# Recognition of a MaoC-like domain by a minibinder

A tyrosine projects from a helix beside a strand of the target, a MaoC-like domain-containing protein from Chloroflexota, offering an aromatic surface next to a row of backbone hydrogen-bonding groups. This study followed successive replacements in a 67-residue minibinder placed over that site. All structures and effects on binding came from computation, not measurement.

Target sequence: MAQLFWDDVEVGMEIPPYKKAVTLMELNRYAGANEEFVLIHMDRDYSQKVARLPDVIVMGNLKYAYLSNMMINWIGEEGTLKRLSAQYRGMDIPGPALSTEPTMICEGKVTKKYVQDGDHCIECEVWTETKEGQVTTPGSAIAILPAKS

Starting binder: RRSSGESEGLPARVTVDFDRAILDIEFLEPIPQVDLVLESYIDGDDYILVIRDPDGRELARVRMPYN

A model of the two together, with the target as the first chain:
């Protein structure tokens, strides 16, 4: 993806969607890699019968990481992520273990464009949504971009 | 309940708000590697969240009571 420059950004510009096929296998990998062994993310019987949830659910911190990846991929090597905030408002259910179909979509749009202390900044609204279009993880980001001038 | 980690000598500051389920990370210096690793666990009565880059460098941490 080509380097994004501040001069080419407009308020209302959409961030290229970052689509994830999030499966139970991916949740198990995340739990092992990060030592986050919480039963509502790993054990369907526990999640359904004890916690009274429809299924196991995706970790909030994993969704945060996906939003971070979307931003970094978009702003490029010469851009920097200044701040990322996300609220774990809704539940995301993982897809079948071997599926490659996207089950979670990270999106965003530019809400502000400004210069602060010599930094060419943008502010974005970012979020994850289900394939049905339901926003589950709203948030915001601030990035600093290179300028052409 | 809200808690911010100490930023002394670390390249980022993390804030967790359990009541609102918000995670907020402010990056105090440019981070060249893009894939963040978020490690969370319980230590006694405390929730620990550590933010690392892929090489294992600690970027931020916060410790707060977990009820």

In the starting model, binder A21, L23, I25 and F27 paired backbone to backbone with target Y88, A86, L84 and K82, respectively. Binder L23, I25 and L38 gathered around the tyrosine, target Y64. Each mutant was compared with the baseline, the best design up to that point.

## L23W, D24Y and I25E

Together, L23W, D24Y and I25E were predicted to impair binding severely. In the baseline, binder L23 and I25 lay against target Y64, while D24 formed a salt bridge with target R83. The mutant could not be placed reliably. Losing the bridge or bringing a charge to the aromatic ring may have been costly, but the effects were not separable.

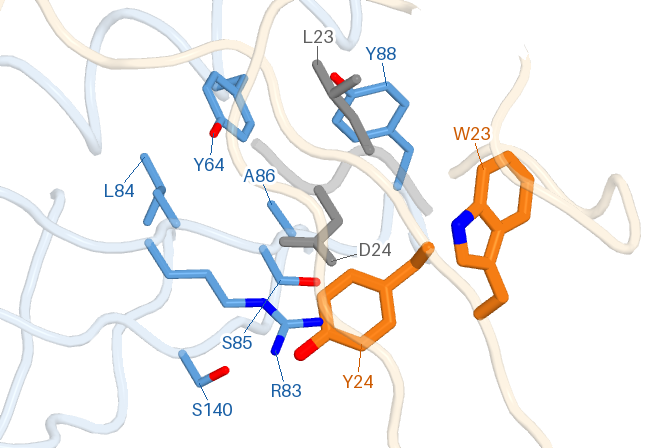
L23W and D24Y, laid onto the earlier pose near target Y64, R83 and Y88, with old side chains gray, new ones orange and target residues blue. Dashes in these pictures mark polar contacts in a single prediction; only those that persist from model to model count as bonds in the text.

## L38A

For L38A, the computed result was a large loss relative to the baseline. Binder L38, on a second contacting strand, had rested against target N61 and Y64 and made a backbone hydrogen bond to Y30. With alanine, no dependable pose emerged. Since alanine retains the backbone groups, the missing hydrophobic bulk was the likely cause.

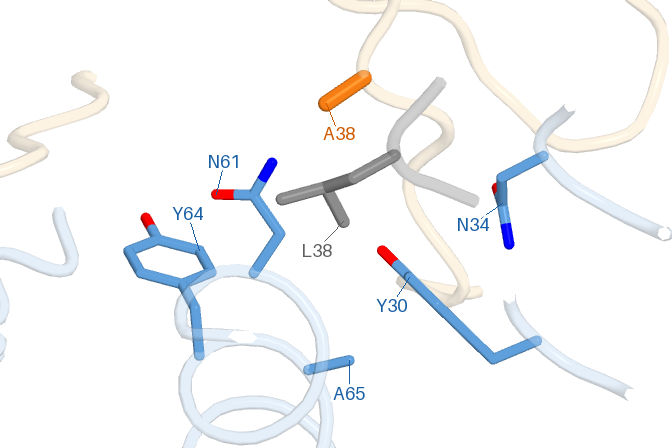
L38A near target Y30, N61 and Y64.

## E39R

Mutant E39R was predicted to be affinity-enhancing. Binder E39 had simply touched target N34. Arginine kept that contact, hydrogen-bonded to the N34 backbone and formed a salt bridge with target E35, although binder S40 lost its bond to target E36. A positive charge plausibly suited this acidic loop better, and the mutant became the baseline.

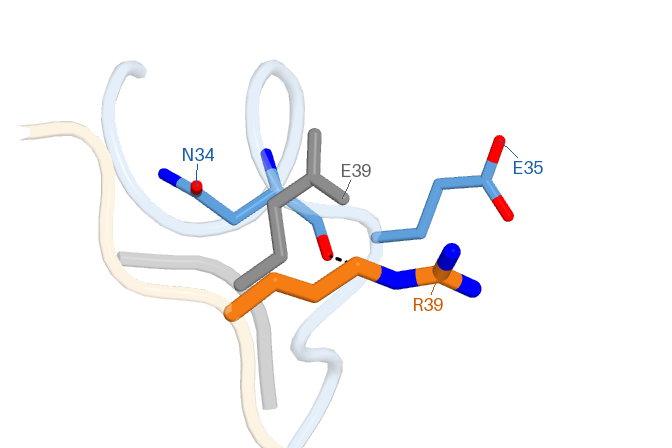
E39R beside target N34 and E35.

## A21F and F27E

A21F with F27E probably weakened binding greatly, according to the model. These residues occupied opposite ends of the binder's pairing strand, A21 against target Y88 and F27 against L81 and K82. No credible complex was obtained. Crowding at one end or loss of hydrophobic cover at the other could have been responsible.

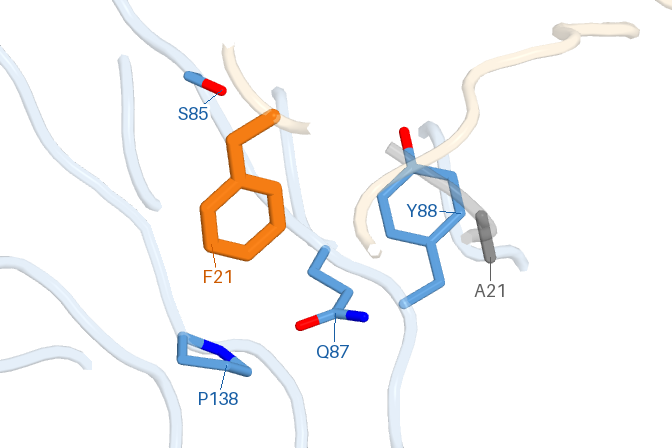
A21F, laid onto the earlier pose near target Q87 and Y88.

## I25V and S40Q

The combination of I25V and S40Q gave a predicted gain over the baseline. Binder V25 preserved isoleucine's contact with target Y64 and its pairing with L84. Binder S40 had only grazed target E36 and N61, whereas the longer glutamine hydrogen-bonded to both; meanwhile, binder R39 lost its bond to the target N34 backbone. Glutamine's reach offered a possible explanation, but neither replacement was isolated here. Both were carried forward.

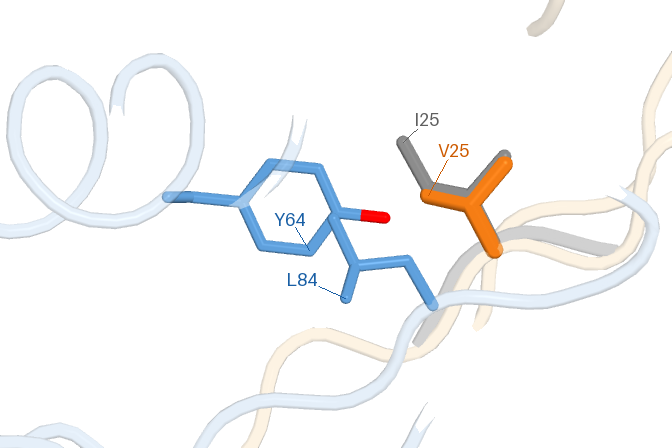
I25V beside target Y64 and L84.

## F27I and R39F

The F27I and R39F mutant was modelled as roughly affinity-preserving. Binder I27 remained paired with target K82 but lost phenylalanine's contacts with L81 and R83. Binder F39 lay against target N34 and E35 without a salt bridge. Other contacts rearranged, including a new backbone bond between binder Q40 and target N34, which may have compensated. The baseline was retained.

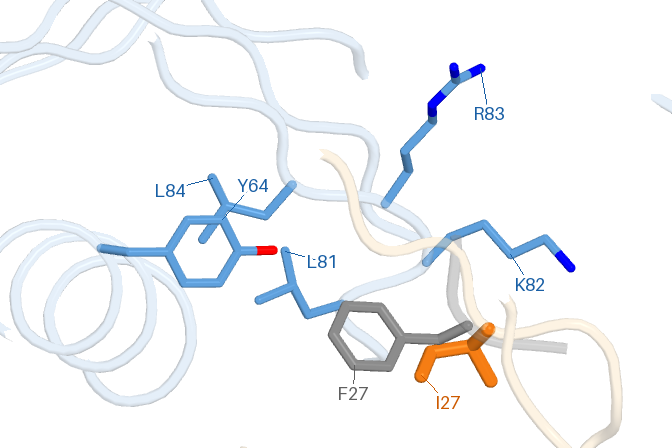
F27I near target L81, K82 and R83.

## D24E and L49R

D24E together with L49R was expected to impair binding sharply. Binder E24 still touched target R83 and S85, but aspartate's salt bridge was gone despite the conserved charge. On another binder strand, L49 had brushed target N61, while R49 found no stable partner. Either altered bridge geometry or disturbance of the binder's fold might have explained the loss.

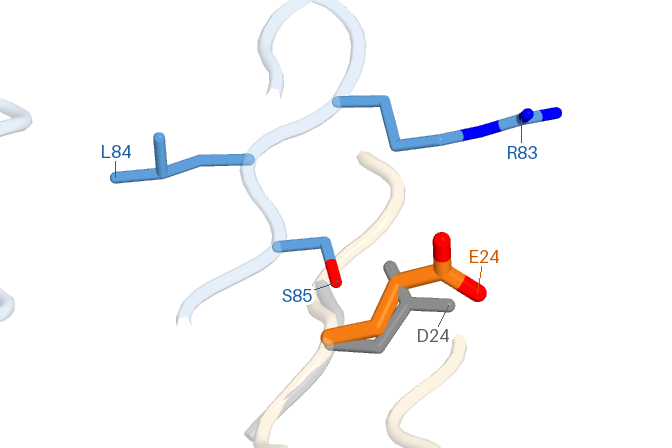
D24E beside target R83 and S85.

## V25I, E29G and M64L

With V25I, E29G and M64L, the calculated outcome was a gain over the baseline. Restored binder I25 made the same contacts as valine, loop residue G29 only skimmed target T80, and binder position 64 had no steady target contact before or after. Elsewhere, binder L36 gained a backbone bond to target N69 and contact with I72. The improvement may therefore have been indirect. All three replacements entered the baseline.

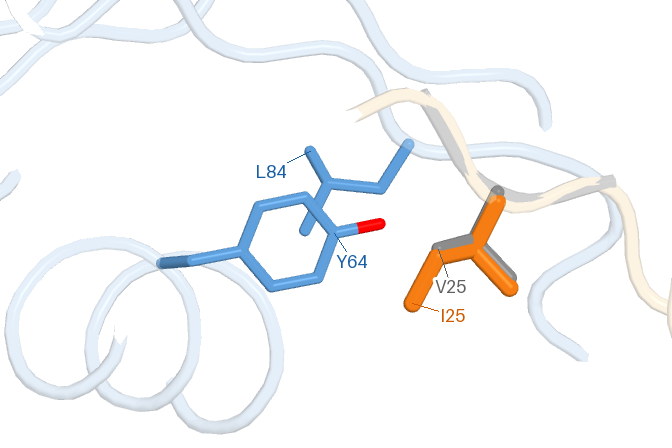
V25I beside target Y64 and L84.

## L23W

Taken alone, L23W was classed by prediction as affinity-enhancing. Binder L23 now touched target Y64 but no longer Y88. Tryptophan reached both while remaining paired with A86, and binder Q40 regained its bond to target E36. The broad indole ring apparently suited the space between the tyrosines, and it was adopted. This cast suspicion on D24Y or I25E in the first mutant, although the background differed.

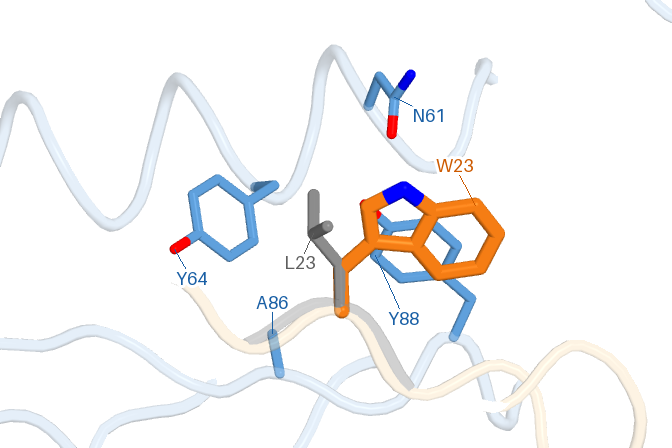
L23W near target Y64, A86 and Y88.

## Q33E, L36E and Q40N

Q33E, L36E and Q40N together probably reduced binding greatly, as modelled. Binder loop residues Q33 and L36 had covered target I72, with Q33 also touching E77, while Q40 bonded to target E36 and N61. The pose shifted, and none of the new residues held a lasting contact. Carboxylates near a hydrophobic residue and a glutamate were plausibly unfavorable.

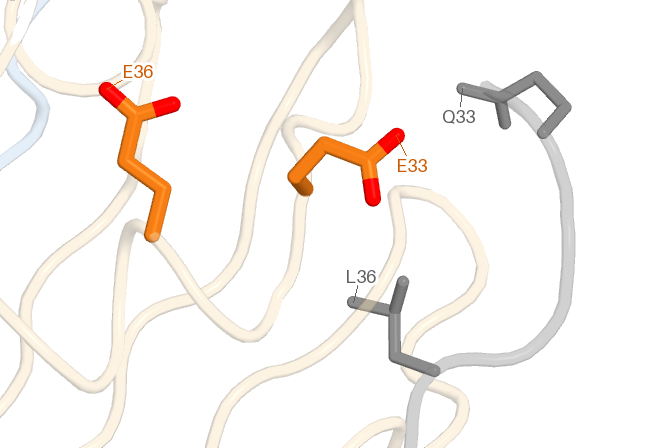
Q33E and L36E, with the old binder laid onto the new pose and no target residue close enough to be drawn.

## E26L

For E26L, the prediction was a heavy loss against the baseline. Binder E26, in the pairing strand, had lain against target R83; with leucine, the model found no trustworthy arrangement. An acidic side chain may have complemented this basic stretch of the target even without a salt bridge.

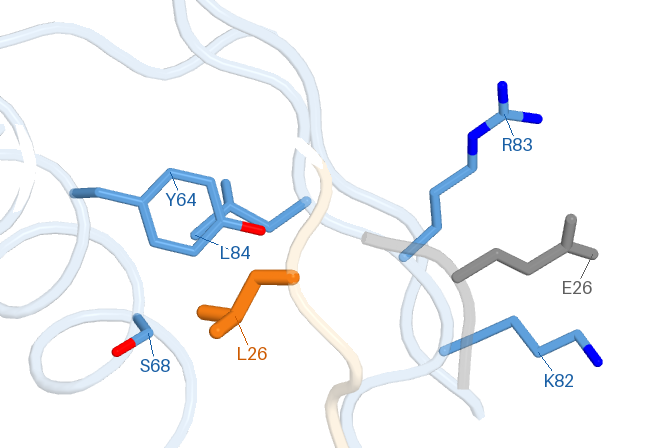
E26L, laid onto the earlier pose near target K82 and R83.

## A21R, P30Q and L36Y

The mutant bearing A21R, P30Q and L36Y was computed to be strongly affinity-lowering. Binder R21 kept alanine's contacts with target Y88, while Q30 lost proline's faint contact with T80. Binder Y36 touched target Y64, S68 and I72 but lacked leucine's backbone bond to N69. Binder I31 also lost its backbone bond to target T80, suggesting a distorted loop, though no one replacement could be blamed.

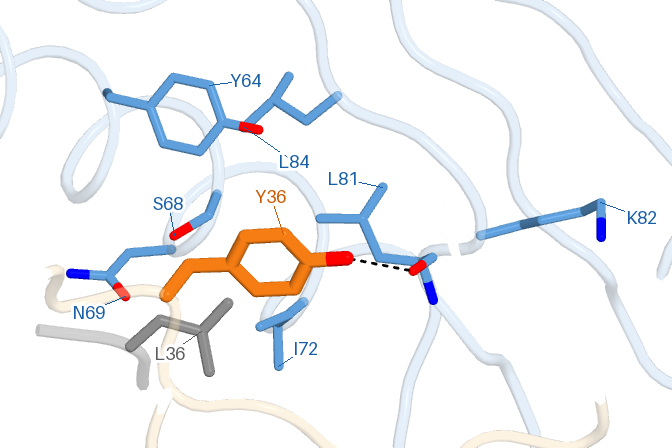
L36Y near target Y64, S68, N69 and I72.

## Q40S

In the model, Q40S probably made little difference to binding. Binder S40 kept a hydrogen bond to target N61 but gave up glutamine's contacts with E36. Those contacts thus seemed dispensable in this background, tempering the earlier explanation based on reach. Q40 stayed in the baseline.

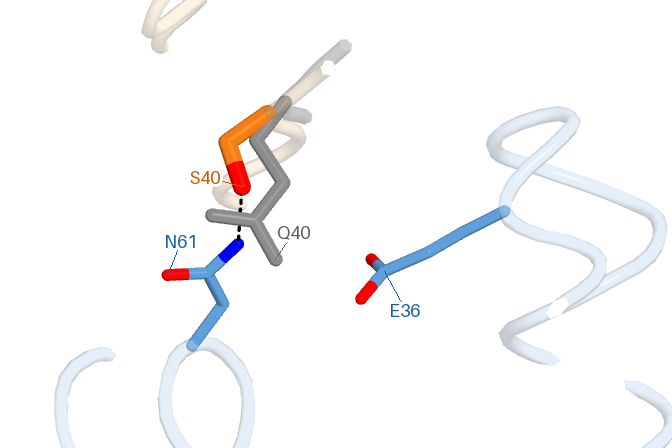
Q40S beside target E36 and N61.

## Y47W

Predicted binding for Y47W fell far below the baseline. Binder Y47, a strand residue, had only brushed target N61, and tryptophan made no steady contact. Binder E26 and Q40 lost packing against target R83 and E36, respectively. The direct contacts did not explain so large an effect; the bigger ring may have disturbed the binder's own packing.

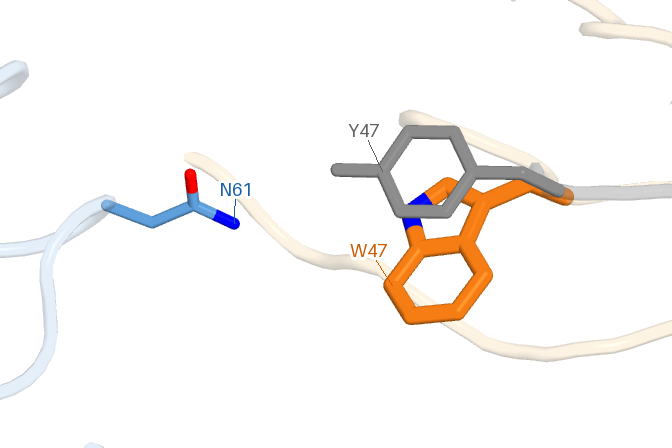
Y47W near target N61.

## D24A, D35A and L38K

The D24A, D35A and L38K mutant was predicted to be markedly affinity-lowering. The replacements removed the groups bridging to target R83 and touching target N69, and put a charge where leucine had met target Y64. No reliable pose remained. The result agreed with the sensitivity seen for L38A, without isolating that position.

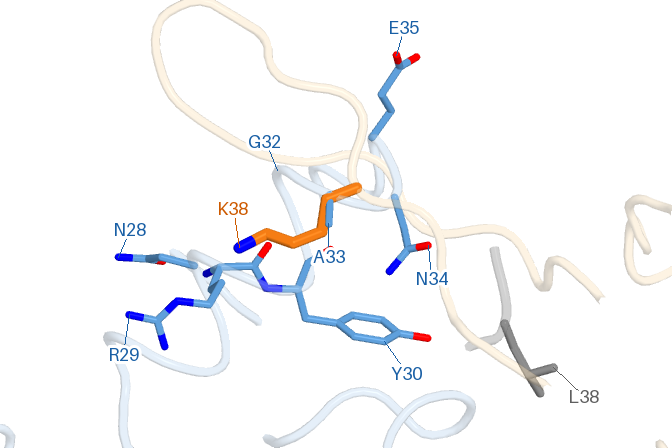
L38K, laid onto the earlier pose near target Y30, A33 and N34.

## L36S

L36S was expected to impair binding substantially. Binder L36 had covered target I72 and bonded through its backbone to N69, whereas serine only grazed target Y30 and N34. Binder I31 and Q33 also lost contacts with target T80 and E77. Leucine appeared to anchor the whole loop in a way that a small polar residue could not.

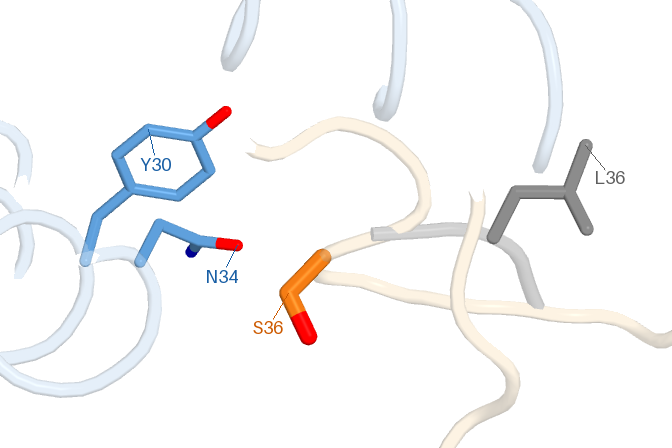
L36S near target Y30 and N34, with the old binder laid onto the new pose.

## E26D

For E26D, the modelled result was a large loss relative to the baseline. Binder D26 kept contact with target R83 and even added a salt bridge, but the bond from binder I31 to target T80 disappeared, as did Q40's packing against target E36. Considered with E26L, this suggested that glutamate's length mattered as well as its charge.

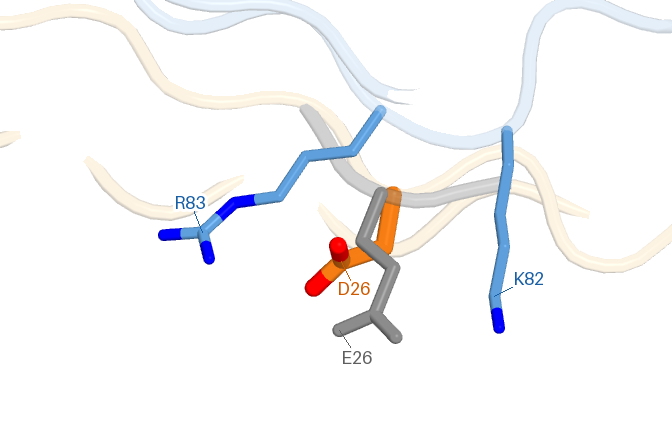
E26D beside target K82 and R83.

## L36K

Mutant L36K was computed to lower affinity greatly. Binder K36 merely skimmed target A65, S68, N69 and I72, and binder I31 again lost its bond to target T80. Lysine's flexible, charged chain was apparently a poor substitute for leucine's compact hydrophobic branch against I72.

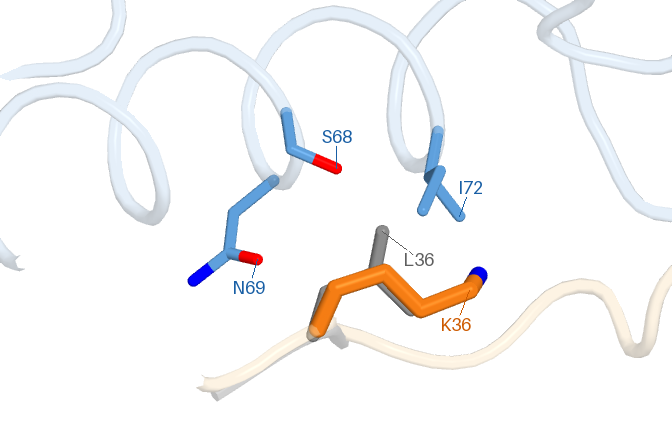
L36K near target S68, N69 and I72.

## D35N

D35N probably left binding about the same, by prediction. Binder D35 had touched target N69; asparagine added a hydrogen bond to it and reached I72. Binder F27, however, lost packing against target L81 and K82, and I31 exchanged its bond to T80 for packing contacts. Gains and losses may have cancelled, and the baseline stood.

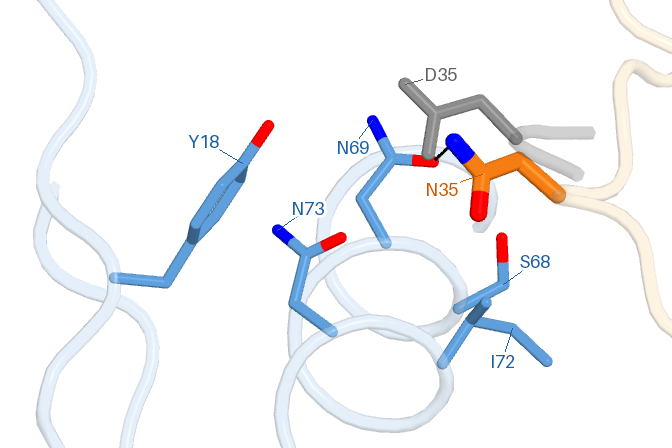
D35N near target N69 and I72.

## What the predictions favor

The best design carried L23W, E29G, E39R, S40Q and M64L. Its modelled interface was confident, and its predicted binding far exceeded that of the starting binder.

Final binder: RRSSGESEGLPARVTVDFDRAIWDIEFLGPIPQVDLVLRQYIDGDDYILVIRDPDGRELARVRLPYN

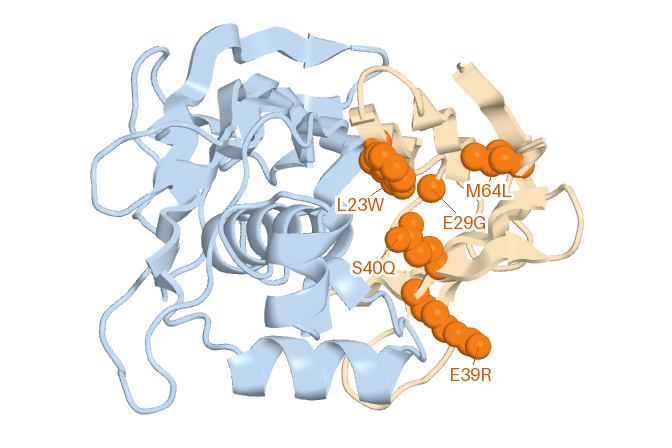
The final complex, with the target pale blue, the binder pale orange and side chains that differ from the start shown as orange spheres.

The predictions favor a binder strand paired with target K82 through Y88, with hydrophobic side chains around target Y64: tryptophan at binder position 23, isoleucine or valine at 25 and leucine at 38. Leucine at binder 36 suits target I72 and appears to hold the loop in place. Near target R83, they favor glutamate at binder 26 and, less certainly, aspartate at 24. Arginine at binder 39 is preferred to glutamate beside target E35, though its salt bridge does not appear essential. Binder 35 accepts aspartate or asparagine, and 40 accepts glutamine or serine.

The predictions argue against shrinking or charging binder L36 and L38, replacing E26 with leucine or aspartate, and enlarging Y47. An added salt bridge or hydrogen bond need not help when neighboring contacts are lost.